The target is the transcription factor NikR nickel binding C-terminal domain-containing protein from Bacillota.

Target sequence: MEKEKRKENRIAVIGIVINNREECSKRVNDILSDYGDMIVGRMGVPYKEKGISVISIIVDGSNDEIGALTGKLGNINGVKAKVALTN

Starting minibinder: EEEEEEEEEGGIDLIELAKAARKPFKELAKEIPKDVRKELKKRAKKALKNAKFESKLGVLFKAEALAHLAFAIGGADDEEEVEELLELIRRAAQ

In silico complex, binder last:
Amino acid sequence: MEKEKRKENRIAVIGIVINNREECSKRVNDILSDYGDMIVGRMGVPYKEKGISVISIIVDGSNDEIGALTGKLGNINGVKAKVALTN
Amino acid sequence: EEEEEEEEEGGIDLIELAKAARKPFKELAKEIPKDVRKELKKRAKKALKNAKFESKLGVLFKAEALAHLAFAIGGADDEEEVEELLELIRRAAQ
Repeated sequence: MEKEKRKENRIAVIGIVINNREECSKRVNDILSDYGDMIVGRMGVPYKEKGISVISIIVDGSNDEIGALTGKLGNINGVKAKVALTN
Repeated sequence: EEEEEEEEEGGIDLIELAKAARKPFKELAKEIPKDVRKELKKRAKKALKNAKFESKLGVLFKAEALAHLAFAIGGADDEEEVEELLELIRRAAQ
């Protein structure tokens, strides 16, 4: 149960699946670079034979920042992004 | 008593992460071929075996382990597999 917390930052995990790697990887990397200050960890695995990439990042940011990042990623056709919050 | 402090001191609660990731990452797992999901589970188990949760240098191992764990939980076939992964997390947190 999420408790109302007054602190601005939260720890979340954002999962990213890129289904059209050739076209989408640059956009995804540009967005991640823009939010680099809040990324505290990441794992990425390219599967070139399958045409996909799988990325997870751990972020420390506000609800607004986490939502903005996830939304920008999810707006890319061929990219799915989901967020899980830890606290 | 000491373990309760660990959970309350604001460290990353790996059990809470695994539970929170289950639903959203299950949706992501639908986009991932089964052999890729198997590899992600293998990486997560290896990362948890090697994780150290004792120092500031261990923060990167925690972050990497958490990243692998989320996809492993989302790709779990049933609740029994989720519980096995949770138990690995508990051992790694010891």

All structures and outcomes here are computed, and none has been confirmed by experiment.

A21M/L28S/R43K: predicted binding deteriorates sharply versus the starting design. The binder's Leu28 lies across target Gly15, Val17, Lys80, Ala81 and Lys82, whereas a small, polar serine only grazes Val17 and Lys82. Lys43 also loosens the arginine's hold on target Val45, while Met21 gains target Val13 and Ala84. Uncovering the patch under Leu28 is the likeliest cost, though the replacements cannot be separated.

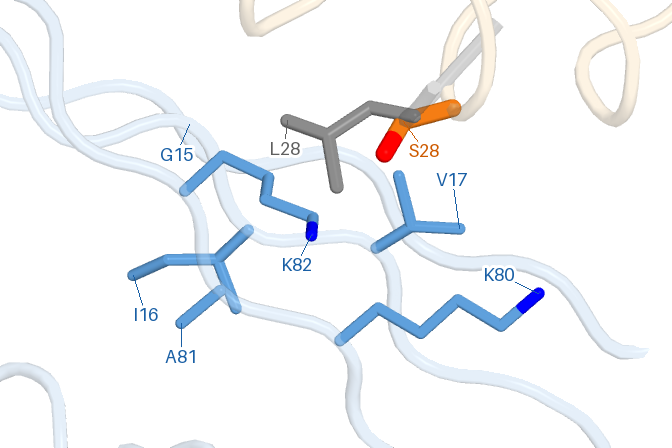
L28S beside target Gly15, Val17 and Lys80 to Lys82, with the old side chain gray, the new one orange and the target's residues blue. In every panel, a dashed line is a polar contact in that particular model; a bond that most other predictions lack is treated as absent in the text.

The I32V/D35N/L40D variant is predicted to bind worse than the start. Val32 keeps target Val17 but no longer reaches Val54, and neutral Asn35 gives up the salt bridge to target Lys50. Asp40 hydrogen-bonds to target Tyr47 but abandons the leucine's contact with Val54. One new polar bond apparently cannot repay these losses.

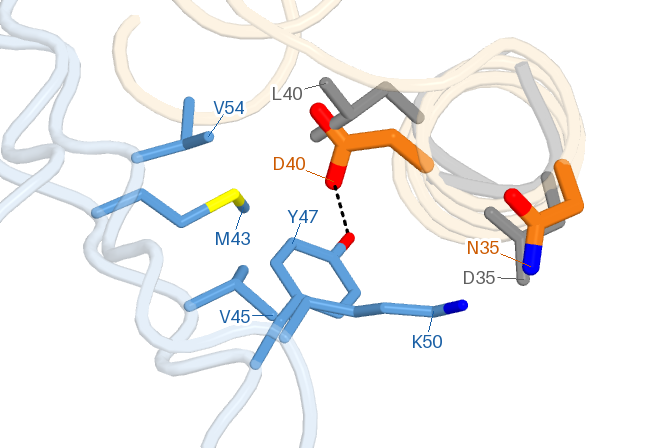
L40D and D35N with target Tyr47, Lys50 and Val54.

Following E31N, the target is expected to be bound about as well as before. Asparagine still rests against target Lys80 but lacks the glutamate's salt bridge, so that charge pair seems to contribute little. The start remains the working design.

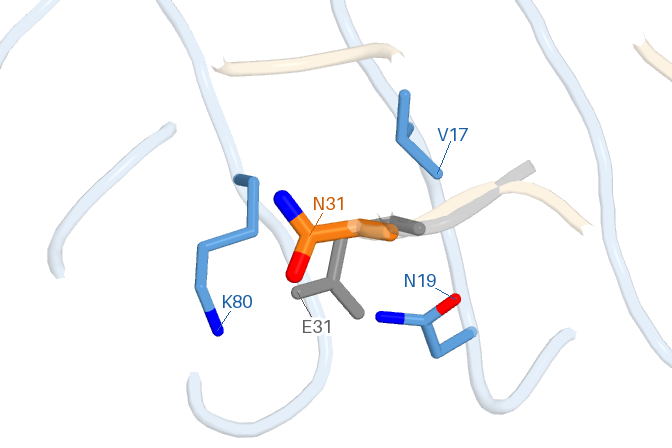
E31N near target Val17, Asn19 and Lys80.

F25Y/R43H/A67V: modelled binding falls far below that of the working design. Tyr25 keeps the phenylalanine's contacts with target Val13 and Gly15 and adds hydrogen bonds to Ser56 and the backbone of Ile14 and Gly15. Val67 spreads onto target Ile57 and Ile58 but loses the alanine's backbone hydrogen bond to Ser56, and His43 hardly reaches target Val45. Burying a hydroxyl may cost more than its bonds return, but any of the three could be responsible.

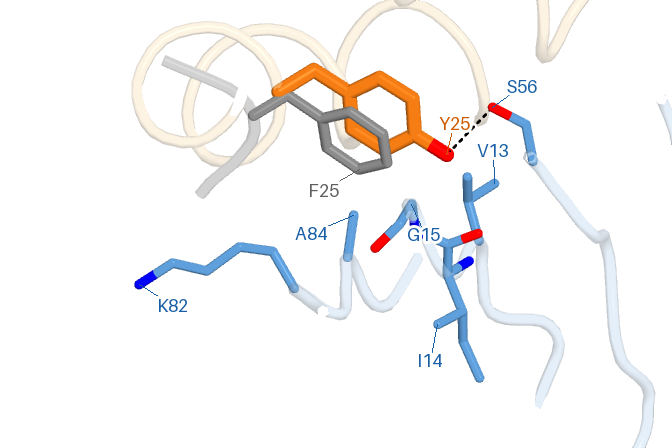
F25Y among target Val13, Ile14, Gly15 and Ser56.

The E27A/L28F/D35H variant is predicted to bind much worse. Ala27 loses only a glancing contact with target Lys82, and His35 trades the salt bridge for simple contact with target Lys50 and Tyr47. Phe28 meets the same target residues as leucine, so any harm from the ring would presumably lie in how it fits.

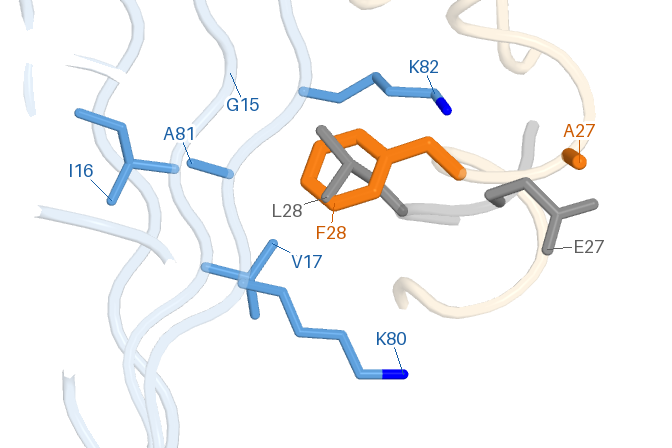
L28F and E27A with target Gly15, Val17 and Lys80 to Lys82.

Following F71K, the target is expected to be bound far more weakly. The binder's Phe71, on its third helix, covers target Gly15, Val17, Val54 and Ser56. Lysine finds no stable contact, and the binder shifts, with Leu40 and Arg43 leaving target Val54 and Val45. The ring appears to anchor the complex on a largely nonpolar patch that offers a charge nothing.

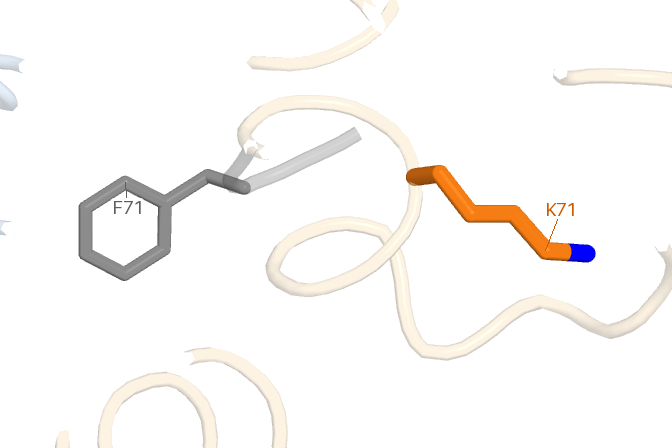
F71K, with the old binder laid onto the new pose and no target residue near enough to draw.

L17K/A21L/L40Y/A67I: predicted binding deteriorates severely. The variant cannot be placed reliably on the target, so there are no new contacts to read. A charge replaces the leucine that met target Val13 and Thr86, and the other three side chains all grow, making both lost hydrophobic contact and crowding plausible.

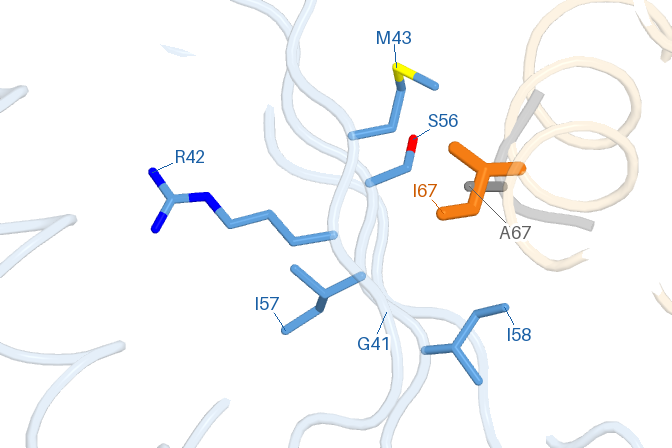
A67I with target Gly41 to Met43 and Ser56 to Ile58.

The L28P variant is expected to bind far worse, and its position on the target is again uncertain. Proline removes the leucine's broad contact and, lacking an amide hydrogen, is likely to distort the binder's first helix.

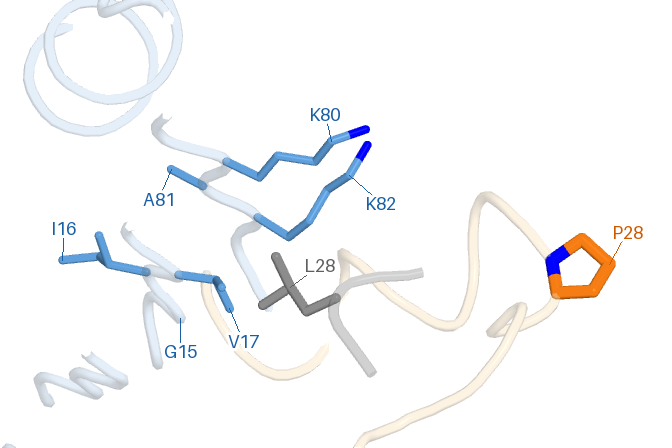
L28P laid onto the earlier design's pose, beside target Gly15, Val17 and Lys80 to Lys82.

Following E39D, the target is predicted to be bound better than by the working design. Glu39, on the binder's second helix, simply leans against target Tyr47. Aspartate keeps that contact and adds a hydrogen bond, presumably because the shorter side chain positions its carboxylate better. The binder's Phe71 also picks up target Met43 and Ile55. This replacement is carried forward.

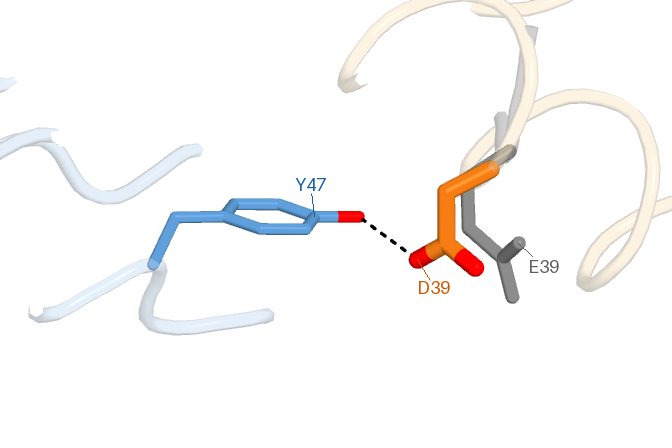
E39D next to target Tyr47.

N50K/F71W/E87Q: computed binding improves over the working design. Binder positions 50 and 87 make no lasting contact with the target before or after. Trp71 retains everything the phenylalanine touched, adds target Ile16 and hydrogen-bonds to Ser56. The larger ring is the natural explanation, since the tiny target Gly15 leaves room for it, although this step does not isolate it. All three replacements are kept.

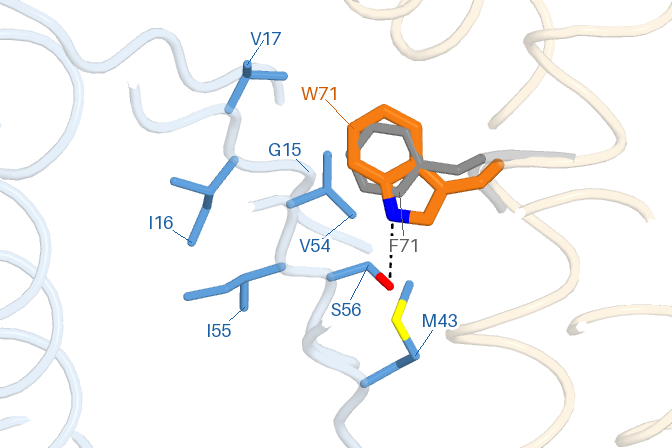
F71W against target Gly15 to Val17, Met43 and Val54 to Ser56.

The D35P/L40N/L66F/A67S variant is predicted to bind worse than the working design. Pro35 forfeits the salt bridge to target Lys50, and Asn40 leaves target Val54, forming a backbone hydrogen bond with Tyr47 instead. Phe66 keeps target Ile58 but loses Val13. Ser67 hydrogen-bonds to target Ser56 and touches Met43, but gives up Arg42 and Ile58. Polar bonds again seem a poor exchange for hydrophobic cover.

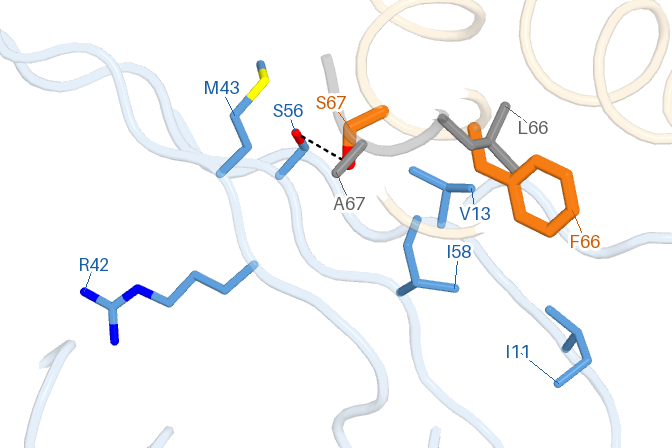
A67S and L66F with target Val13, Arg42, Met43, Ser56 and Ile58.

Following L28V/D39V/L40A, the target is expected to be bound much less well, and no trustworthy arrangement of the complex emerges. Valine at 39 cannot make the aspartate's hydrogen bond to target Tyr47, and the leucines that covered target Val17 and Val54 both shrink. Several supports probably go at once.

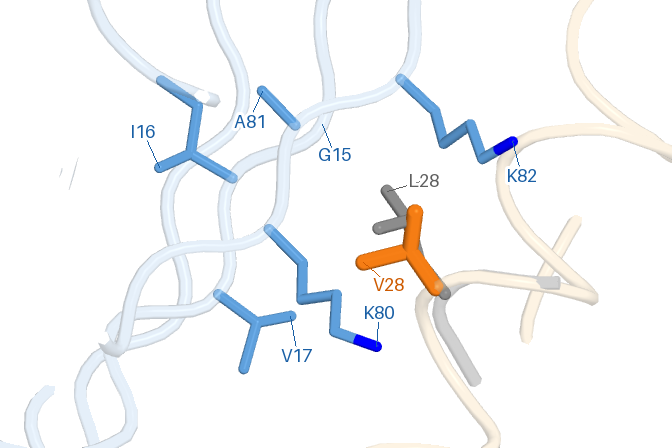
L28V with target Gly15, Val17 and Lys80 to Lys82.

D13P/S55G/A67L/G75A: predicted binding improves over the working design. Ala67 touched target Arg42, Ser56 and Ile58, and leucine extends this to Gly41, Met43 and Ile57 while preserving the backbone hydrogen bond to Ser56. Pro13, in a binder loop, gains target Ile11, which the aspartate did not engage. Gly55 and Ala75 stay clear of the target, though alanine may steady the third helix. The binder's Trp71 loses target Met43 and its bond to Ser56, so that bond looks dispensable. The added nonpolar contact plausibly explains the gain, and all four replacements join the working design.

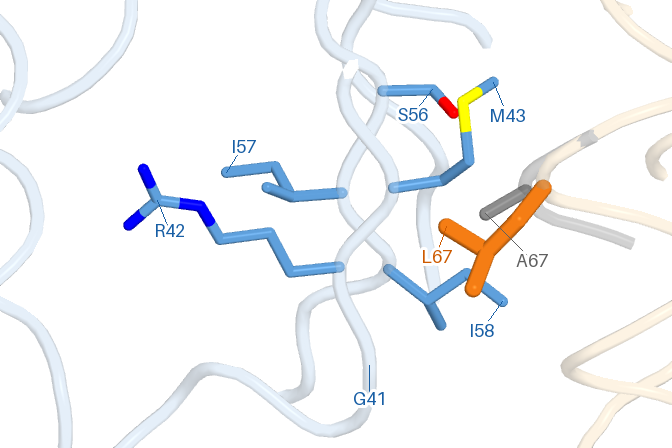
A67L against target Gly41 to Met43 and Ser56 to Ile58.

The L28F variant, this time with no other replacement, is predicted to bind far worse. The ring reaches the same target residues as leucine, but along the first helix Glu16, Pro24 and Phe25 lose target Thr86, Val83 and Val13, respectively, while new contacts form elsewhere. A bulky, rigid side chain may be nudging the helix out of its seat.

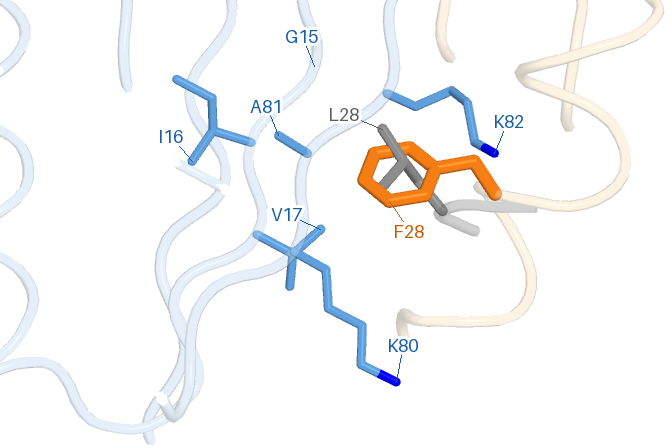
L28F with target Gly15, Val17 and Lys80 to Lys82.

Following W71L, the target is expected to be bound less well. Leucine holds target Val54 and Ser56 but loses the tryptophan's reach to Gly15, Ile16, Val17 and Ile55. Hydrophobicity alone seems insufficient here, as spanning both target strands apparently takes a broad ring.

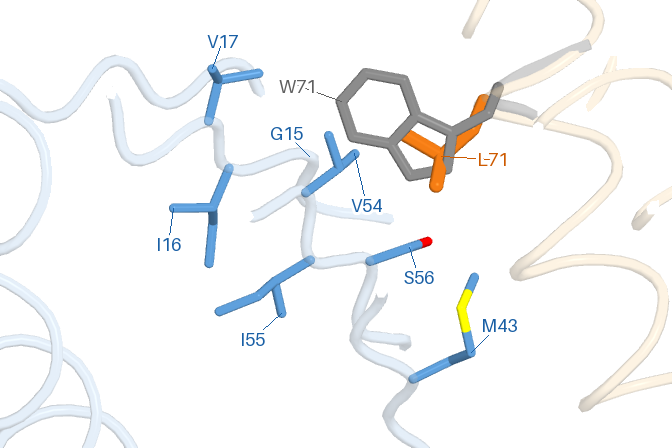
W71L with target Gly15 to Val17 and Val54 to Ser56.

A21L/P24R/D35L/L67V: modelled binding deteriorates versus the working design. Arg24 and Val67 keep their predecessors' partners, and Leu21 reaches target Val13 where alanine only brushed Ala84. Leu35 loses the salt bridge to target Lys50, although the binder's Glu27 gains one to target Lys82. The binder's Pro13, Glu16 and Leu17 also lose contacts with target Ile11 and Thr86. The contacts do not single out a cause.

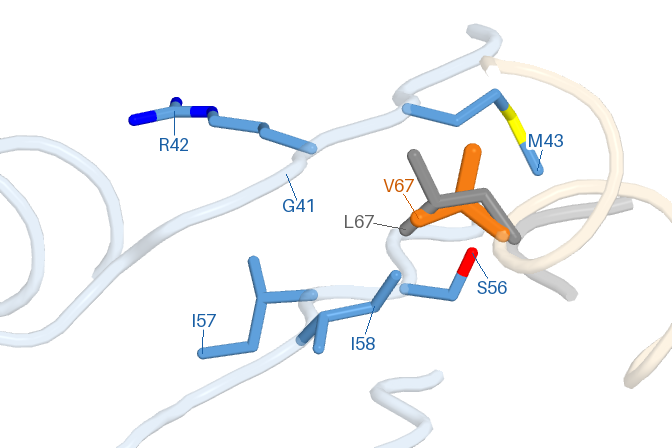
L67V against target Gly41 to Met43 and Ser56 to Ile58.

The F25M/E27S/L28A/L66R variant is predicted to bind much worse. Met25 retains target Gly15 but loses Val13 and Ile14, and Ala28 keeps only Lys82 of the leucine's partners. Arg66 also leaves target Val13, while Ser27 is as marginal as the glutamate was. Thinning neighboring hydrophobic contacts together likely accounts for the drop.

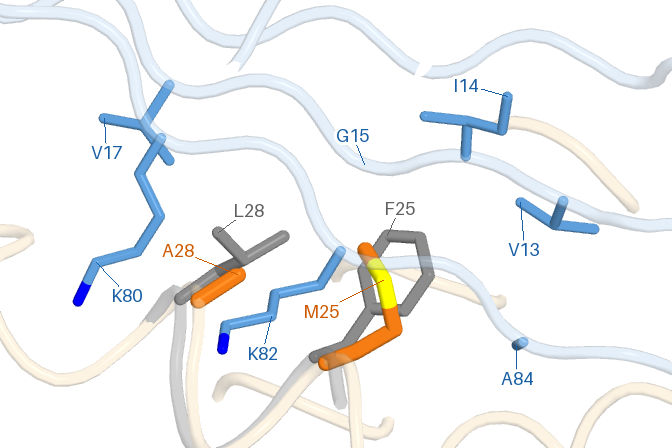
L28A and F25M with target Val13 to Gly15, Val17, Lys80 and Lys82.

The best design overall carries D13P/E39D/N50K/S55G/A67L/F71W/G75A/E87Q. It is predicted to bind far better than the start, with a confidently modelled interface.

Final minibinder: EEEEEEEEEGGIPLIELAKAARKPFKELAKEIPKDVRKDLKKRAKKALKKAKFEGKLGVLFKAEALLHLAWAIGAADDEEEVEELLQLIRRAAQ

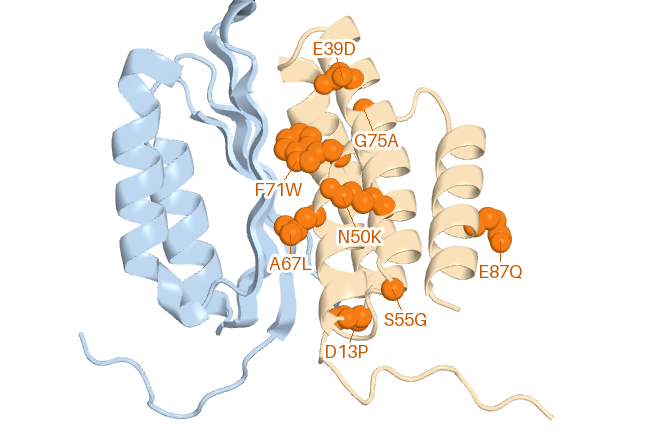
The final complex, with the target pale blue, the binder pale orange and the side chains that differ from the start as orange spheres.

The predictions favor a binder that covers the target's strands with well-fitted nonpolar side chains. Binder position 71 wants a large aromatic, with tryptophan in the best design, spanning target Gly15 to Val17 and Val54 to Ser56. Position 28 wants leucine, between target Val17 and Lys80 to Lys82, and every variant that changed it fared far worse. Leu67 over target Gly41 to Met43 and Ser56 to Ile58, Phe25 and Leu66 on Val13, and Leu40 on Val54 also look favored, although each was changed only in combination.

Among polar contacts, the predictions favor a short acid at binder position 39 for target Tyr47. Asp35 opposite target Lys50 is probably worth keeping, though never tested alone, whereas Glu31's salt bridge appears optional. They argue against a charge or a smaller side chain at 71, a ring or proline at 28, and giving up hydrophobic cover to gain a hydrogen bond.